# Antibody contacts on the helical face of an HhH-GPD domain-containing protein

This antibody Fv covers a mostly helical surface of an HhH-GPD domain-containing protein from a viral metagenome. The surface mixes acidic side chains with hydrophobic ones and includes a pair of lysines.

Target sequence: MTDTIICISKDYINADDLVGLQEYFADLQESEFSSEPSWDYIFQKVYLHACLKKRATTAEWLIETVFPKLGAIQQIALRQIFSYGKHLLNHTNI

Starting Fv: VH: QVQLQQPGTELVNPGASLKMSCKTSGYTFRGSLMHWVKQTPGQGLEWIGAIRLSRGDTSYSQKFKGKATLTTDTSSSTAYMQLSSLTSEDSAVYYCARHDPTLFIYWGQGTSVTVSS VL: QIVLTQSPSSLAVSVGEKVTLSCKSSQSLLDDDDSSRMLAWYQQKSGRSPKLLLHWTSIRNSGVPDRFTGSGSGTDFTLTISSVKAEDLAVYYCQQVSVHRMTFGGGTKLEIK

Folding the sequences together gives this model.
Amino acid sequence: MTDTIICISKDYINADDLVGLQEYFADLQESEFSSEPSWDYIFQKVYLHACLKKRATTAEWLIETVFPKLGAIQQIALRQIFSYGKHLLNHTNI
Amino acid sequence: QVQLQQPGTELVNPGASLKMSCKTSGYTFRGSLMHWVKQTPGQGLEWIGAIRLSRGDTSYSQKFKGKATLTTDTSSSTAYMQLSSLTSEDSAVYYCARHDPTLFIYWGQGTSVTVSS
Amino acid sequence: QIVLTQSPSSLAVSVGEKVTLSCKSSQSLLDDDDSSRMLAWYQQKSGRSPKLLLHWTSIRNSGVPDRFTGSGSGTDFTLTISSVKAEDLAVYYCQQVSVHRMTFGGGTKLEIK
Repeated sequence: MTDTIICISKDYINADDLVGLQEYFADLQESEFSSEPSWDYIFQKVYLHACLKKRATTAEWLIETVFPKLGAIQQIALRQIFSYGKHLLNHTNI
Repeated sequence: QVQLQQPGTELVNPGASLKMSCKTSGYTFRGSLMHWVKQTPGQGLEWIGAIRLSRGDTSYSQKFKGKATLTTDTSSSTAYMQLSSLTSEDSAVYYCARHDPTLFIYWGQGTSVTVSS
Repeated sequence: QIVLTQSPSSLAVSVGEKVTLSCKSSQSLLDDDDSSRMLAWYQQKSGRSPKLLLHWTSIRNSGVPDRFTGSGSGTDFTLTISSVKAEDLAVYYCQQVSVHRMTFGGGTKLEIK
């Protein structure tokens, strides 16, 4: 389930569809899982992908809305990705 | 359970327009789109377009721009496809389809359209 | 846009034979980090809606017999039926799975001699 959520989230990001991604995460919040997805890994992969694709508004929404829902230990472990994410957003890819 | 209900058969005259329905029942995923697919007898599946049920924004295959128009009525959980200026080449089975959060696809049973001369 | 090309377009085999169906993508289905995109295989019998066989290239849907196996990555994908049964008479489609678009291969018609 973790990999499926990442794949679908990347699909929305590739299409620059923040509205669709927001609705998808709302649906996931209401869903029941047989095994709990790895939400910290999902956040890491999805956020960095948004930064790679230059989706600044989506990346900001992920930090402001999705990141705070992670556990405190997970938030501490993940804070270093924000400087890398900002680098990806600002770096010109050829 | 998610179910997609389509009318079974439509007989139409050349040059007419046809509006067909696809009614969803069961759990509705907000990020999900309703897709429409054409299948000519004995031939492959062709993607026509998609509509976001929550907002009504659409996308179309280039082949079907000007032929197909997708609309939605969120109050009734129904999506519509209108085909314009019908010819015999529009005779086909038309499916509506949508996915759950895991991209499993729920298919309608299909509407068989026959454009008679 | 991604184009999926299936081969052969049709074939006829005897019960018990092994068959391999090909699906080739015009673009790599690997993402920027080399993870695979979702590719699915469908079986469609005459007069019925398509039925999911495999998702994630190789993961069988519930109730699908283990004689159906999938493999591949990048641009080249295969569906293998290890020992064909009479009930396997159908058209088989590959599909690149996406939220915003459904892309299908042209299909392979499997006939039983």

All structures and binding effects here are computed rather than measured. H: and L: mark the binder's heavy and light chains, and target residues have no prefix. Numbering is sequential along each chain. Each trial modifies the running best, initially the starting Fv, and is compared with it.

## The heavy-chain loops around E23, Y24 and D27

Trial 1 combines H:P101->L and H:T102->Y in CDR-H3 and is predicted to leave binding about the same. Leucine rests against Y24 in place of proline's backbone hydrogen bond, while tyrosine keeps threonine's contact with M1 and reaches T4 and F33. Elsewhere, L:M38 leaves C7 and L:W56 loses its hydrogen bond to T4, possibly offsetting the added packing. Neither mutation is kept.

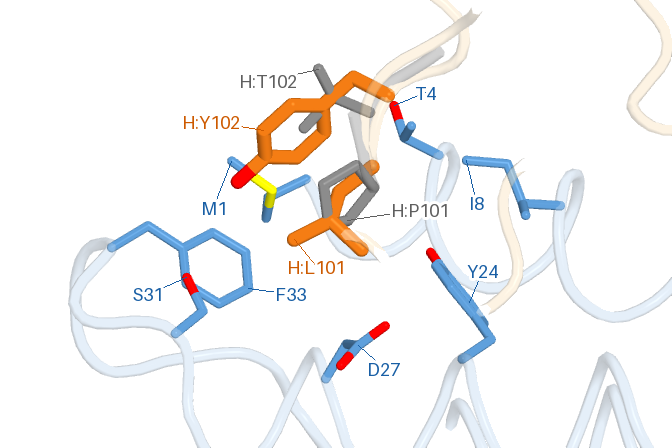
H:P101->L and H:T102->Y near M1, T4, Y24 and F33, with old side chains gray, new ones orange and target residues blue. These views use one predicted model apiece and draw its polar contacts as dashes; only those that persist from model to model count as bonds in the text.

Trial 2, H:R30->N with H:R55->I, is computed to be strongly unfavorable. Beforehand, H:R30 forms salt bridges with D27 and E30, and H:R55 lies against V19. The variant cannot be placed reliably on the target, so it is unclear which mutation does the damage.

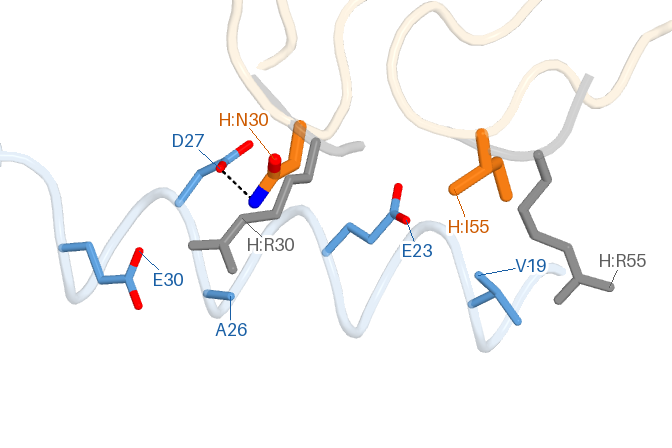
H:R30->N and H:R55->I with target residues V19, E23, D27 and E30.

## CDR-H1 and the loops facing Y12, D17 and E23

In trial 3, H:S32->Y and L:H100->P are predicted to diminish binding. The serine only grazes Y12, whereas the histidine sits against Y12 and A15 and hydrogen-bonds to D17. Proline cannot donate that bond, and tyrosine might crowd its neighbors, but both ideas are guesses without a dependable model of this complex.

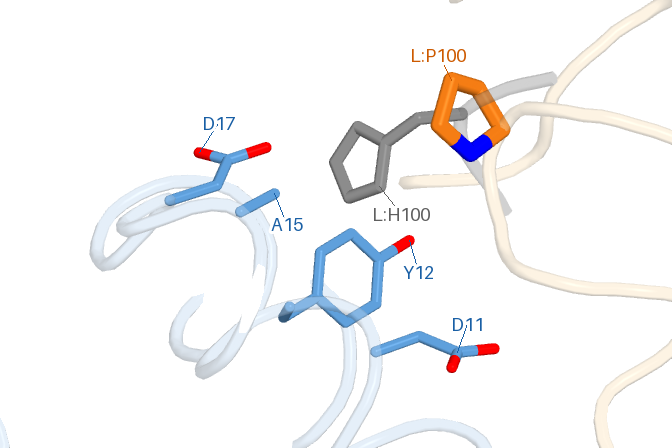
L:H100->P beside target residues D11, Y12, A15 and D17.

Trial 4 makes one mutation, H:F29->D, which is computed to be unfavorable. Both side chains contact D27, but aspartate brings a negative charge close to that carboxylate, making repulsion a likely cause. The salt bridge from L:D33 to K45 and the hydrogen bond from L:W56 to T4 also disappear.

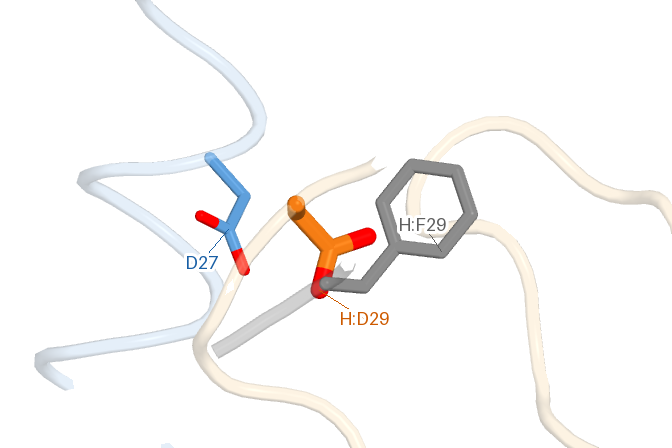
H:F29->D next to target residue D27.

Pairing H:F29->H with H:S54->G in trial 5 is predicted to diminish binding sharply. The original phenylalanine leans on D27, and the serine hydrogen-bonds to E23. Histidine is more polar than phenylalanine and glycine may loosen CDR-H2, but the variant's position is too uncertain to establish either explanation.

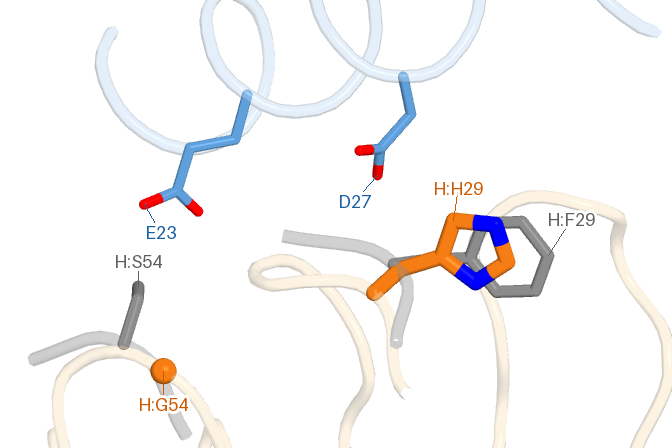
H:F29->H and H:S54->G with target residues E23 and D27.

## CDR-H2 and the two CDR3 loops

Trial 6 introduces H:R52->I and H:T102->L, a pair computed to be highly unfavorable. In the running best, the arginine forms a salt bridge with D17 and the threonine touches M1. No trustworthy bound structure emerges. Isoleucine cannot replace the charge pairing, which is a plausible cost, though the leucine may contribute too.

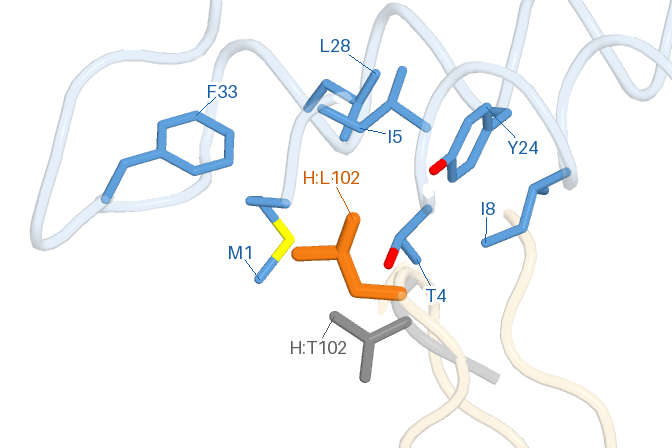
H:T102->L among target residues M1, T4, I8, Y24 and F33.

For trial 7, H:S54->K plus L:S98->R is predicted to diminish binding greatly. The serines hydrogen-bond to E23 and D11, respectively. Positive charges look like natural partners for those acids, yet the variant has no well-defined placement. Perhaps at least one long, charged side chain fits poorly where a small hydroxyl already reaches the target.

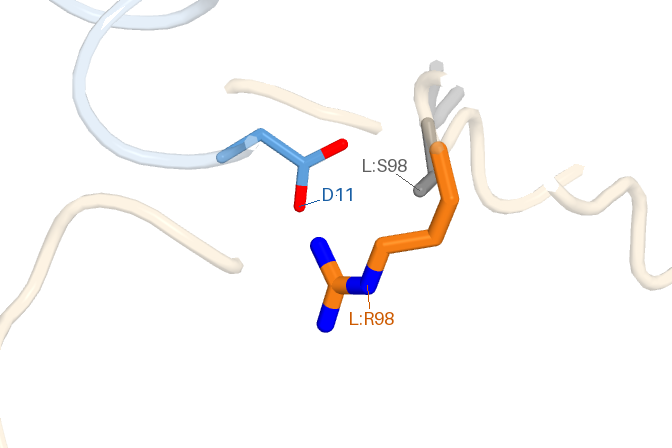
L:S98->R beside target residue D11.

Trial 8 applies H:P101->L alone and is predicted to boost binding. Leucine retains the backbone hydrogen bond to Y24 and adds packing against Y24, D27, L28 and F33, although L:M38 loses contact with C7. It probably covers this largely hydrophobic patch better than the compact proline ring. The comparison with trial 1 suggests that H:T102->Y cancels the benefit there. This variant becomes the running best.

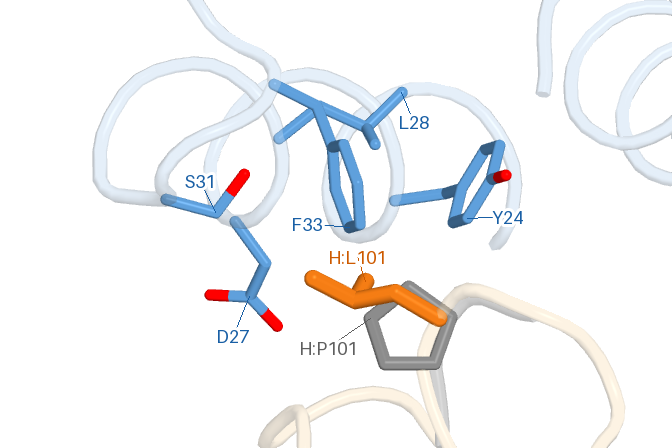
H:P101->L with target residues Y24, D27, L28 and F33.

## The light-chain loops and the region around D17

Trial 9, L:D33->S with L:H100->T, is computed to be strongly unfavorable. Aspartate's salt bridges to K10 and K45 give way to a serine with no lasting contact. Threonine merely brushes A15, losing histidine's packing against Y12 and hydrogen bond to D17. The salt bridge between H:R30 and D27 goes too. Losses at either mutated site could explain the result.

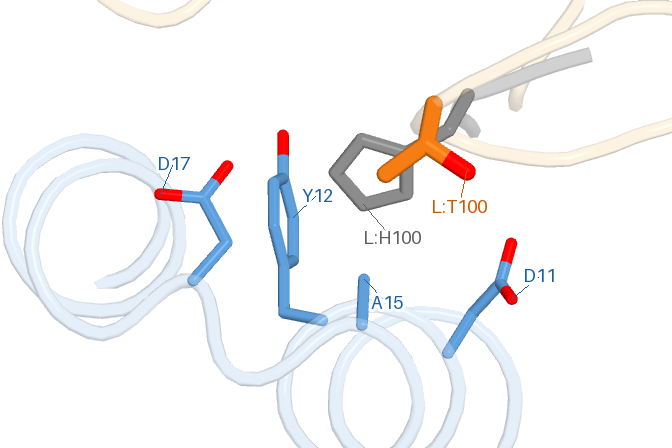
L:H100->T near target residues Y12, A15 and D17.

In trial 10, H:R52->F and L:W56->S are predicted to diminish binding. Phenylalanine hardly reaches D17, the arginine's salt-bridge partner, and serine gives up tryptophan's broad contact with D3, T4 and C7. New salt bridges, from H:R55 to D17 and from L:R37 to D3, apparently do not compensate.

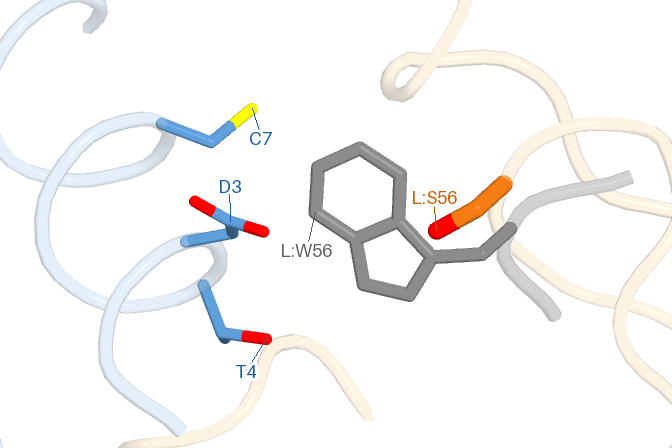
L:W56->S facing target residues D3, T4 and C7.

## The surface around Y24 and D27

Trial 11 combines H:F29->Y and H:R30->T and is computed to be favorable. Tyrosine stays against D27 but drops the Y24 contact that phenylalanine has in the running best. Threonine keeps the backbone hydrogen bond to D27 and trades arginine's salt bridges for a side-chain hydrogen bond to D27. H:G31 also gains a backbone bond to D27, and L:M38 returns to C7, while L:W56 loses its bond to T4. Close hydrogen bonding may suit this acid better than a flexible arginine does, though neither mutation is tested alone. Both are carried forward.

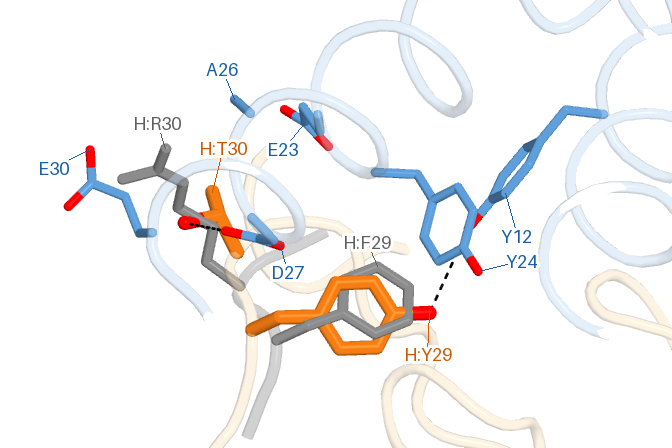
H:F29->Y and H:R30->T around target residues Y24, D27 and E30.

With H:R55->K and H:L101->S, trial 12 is predicted to diminish binding steeply. The arginine contacts V19, and the leucine covers Y24, D27, L28 and F33. Small, polar serine is unlikely to replace that packing, but the new complex is too uncertain to separate its effect from lysine's.

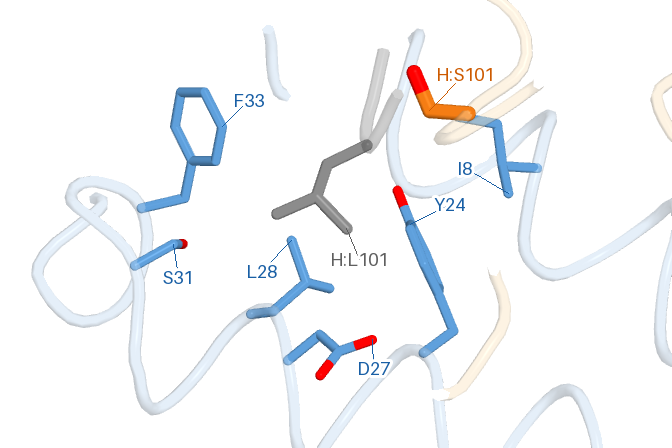
H:L101->S, overlaid on the earlier design's pose, with target residues Y24, D27, L28 and F33.

## From C7 and D11 across to E23 and D27

Trial 13 pairs the reversion H:Y29->F with L:H100->F and is computed to be highly unfavorable. H:F29 still touches D27, but H:G31 loses its backbone bond there. L:F100 lies against D11, Y12, A15 and D17, yet lacks histidine's hydrogen bond to D17. Covering a carboxylate without offering a polar partner may be costly, and the reversion may add to the penalty.

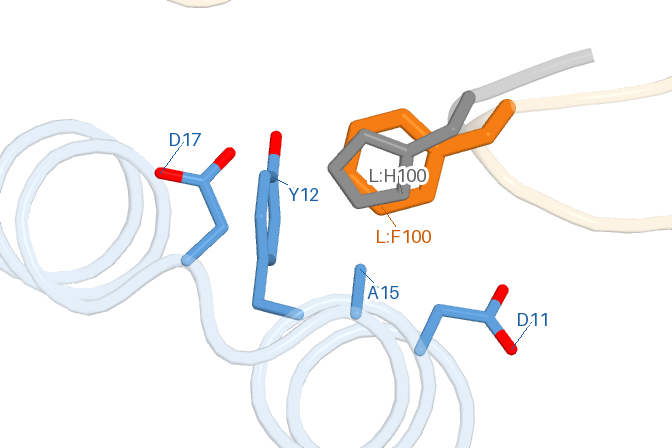
L:H100->F with target residues D11, Y12, A15 and D17.

In trial 14, H:S32->G and H:L103->Y are predicted to boost binding. Where leucine contacts only I8, tyrosine packs against C7 and I8 and hydrogen-bonds to D11 and the C7 backbone. Glycine just skims E23, replacing a serine with no persistent contact. Elsewhere, H:T102 gains T4 and L:V99 gains I8, while H:L101 and H:T102 leave F33. Tyrosine's ring and hydroxyl seem suited to this partly polar site, though glycine's share is unknown. Both mutations join the running best.

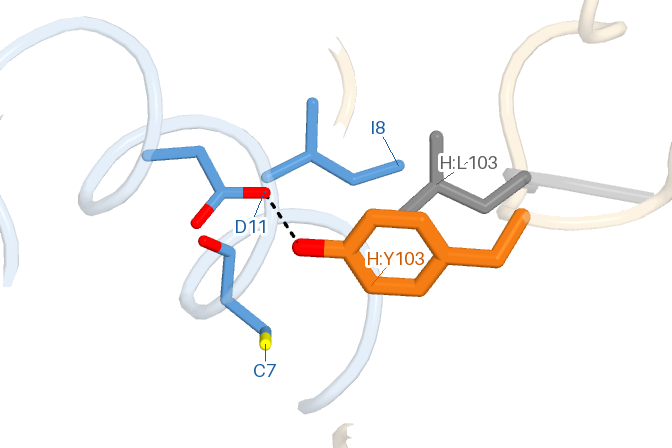
H:L103->Y beside target residues C7, I8 and D11.

Trial 15, H:S54->L with L:R37->Q, is computed to be roughly neutral. Leucine swaps serine's hydrogen bond to E23 for packing, and glutamine loses only arginine's glancing contact with C7. A new backbone bond from H:G32 to E23 and renewed contact between H:L101 and F33 may balance the losses. Neither mutation is kept.

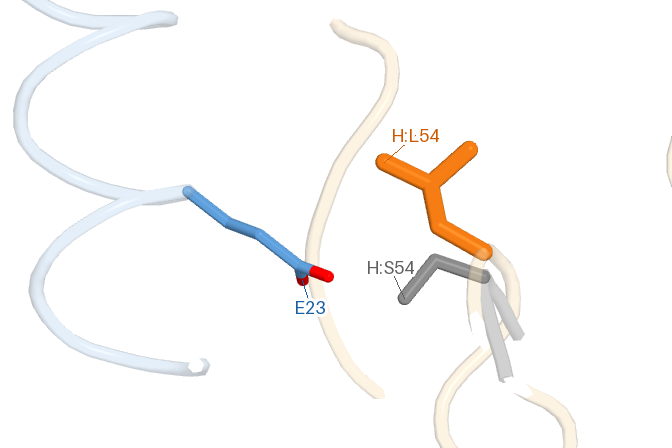
H:S54->L next to target residue E23.

## The interface as a whole

The overall best is the trial 14 design, which is predicted to bind far better than the starting Fv. It carries H:F29->Y, H:R30->T, H:S32->G, H:P101->L and H:L103->Y.

Final Fv: VH: QVQLQQPGTELVNPGASLKMSCKTSGYTYTGGLMHWVKQTPGQGLEWIGAIRLSRGDTSYSQKFKGKATLTTDTSSSTAYMQLSSLTSEDSAVYYCARHDLTYFIYWGQGTSVTVSS VL: QIVLTQSPSSLAVSVGEKVTLSCKSSQSLLDDDDSSRMLAWYQQKSGRSPKLLLHWTSIRNSGVPDRFTGSGSGTDFTLTISSVKAEDLAVYYCQQVSVHRMTFGGGTKLEIK

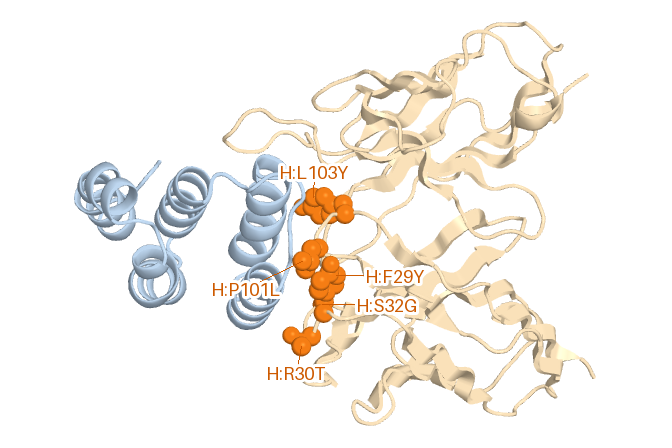
The final complex, with the target pale blue, the binder pale orange and side chains that differ from the start as orange spheres.

The predictions favor a hydrophobic side chain, H:L101, against Y24 and L28, the only gain isolated to one mutation. Paired mutations support an aromatic ring with a hydroxyl, H:Y103, near C7, I8 and D11, together with a small H:G32. They also support H:Y29 and a short hydrogen-bonding H:T30 at D27.

The predictions also favor keeping positive H:R52 and the polar ring of L:H100 at D17, acidic L:D33 near K10 and K45, and the large L:W56 ring over D3, T4 and C7. That evidence is less direct, because each is only replaced alongside another residue.

They argue against putting an acid beside D27, removing D17's polar partners, or shrinking the main packing residues. Adding positive charge near this target's acids is no shortcut: the favored side chains appear to match each site in size and hydrogen bonding as well.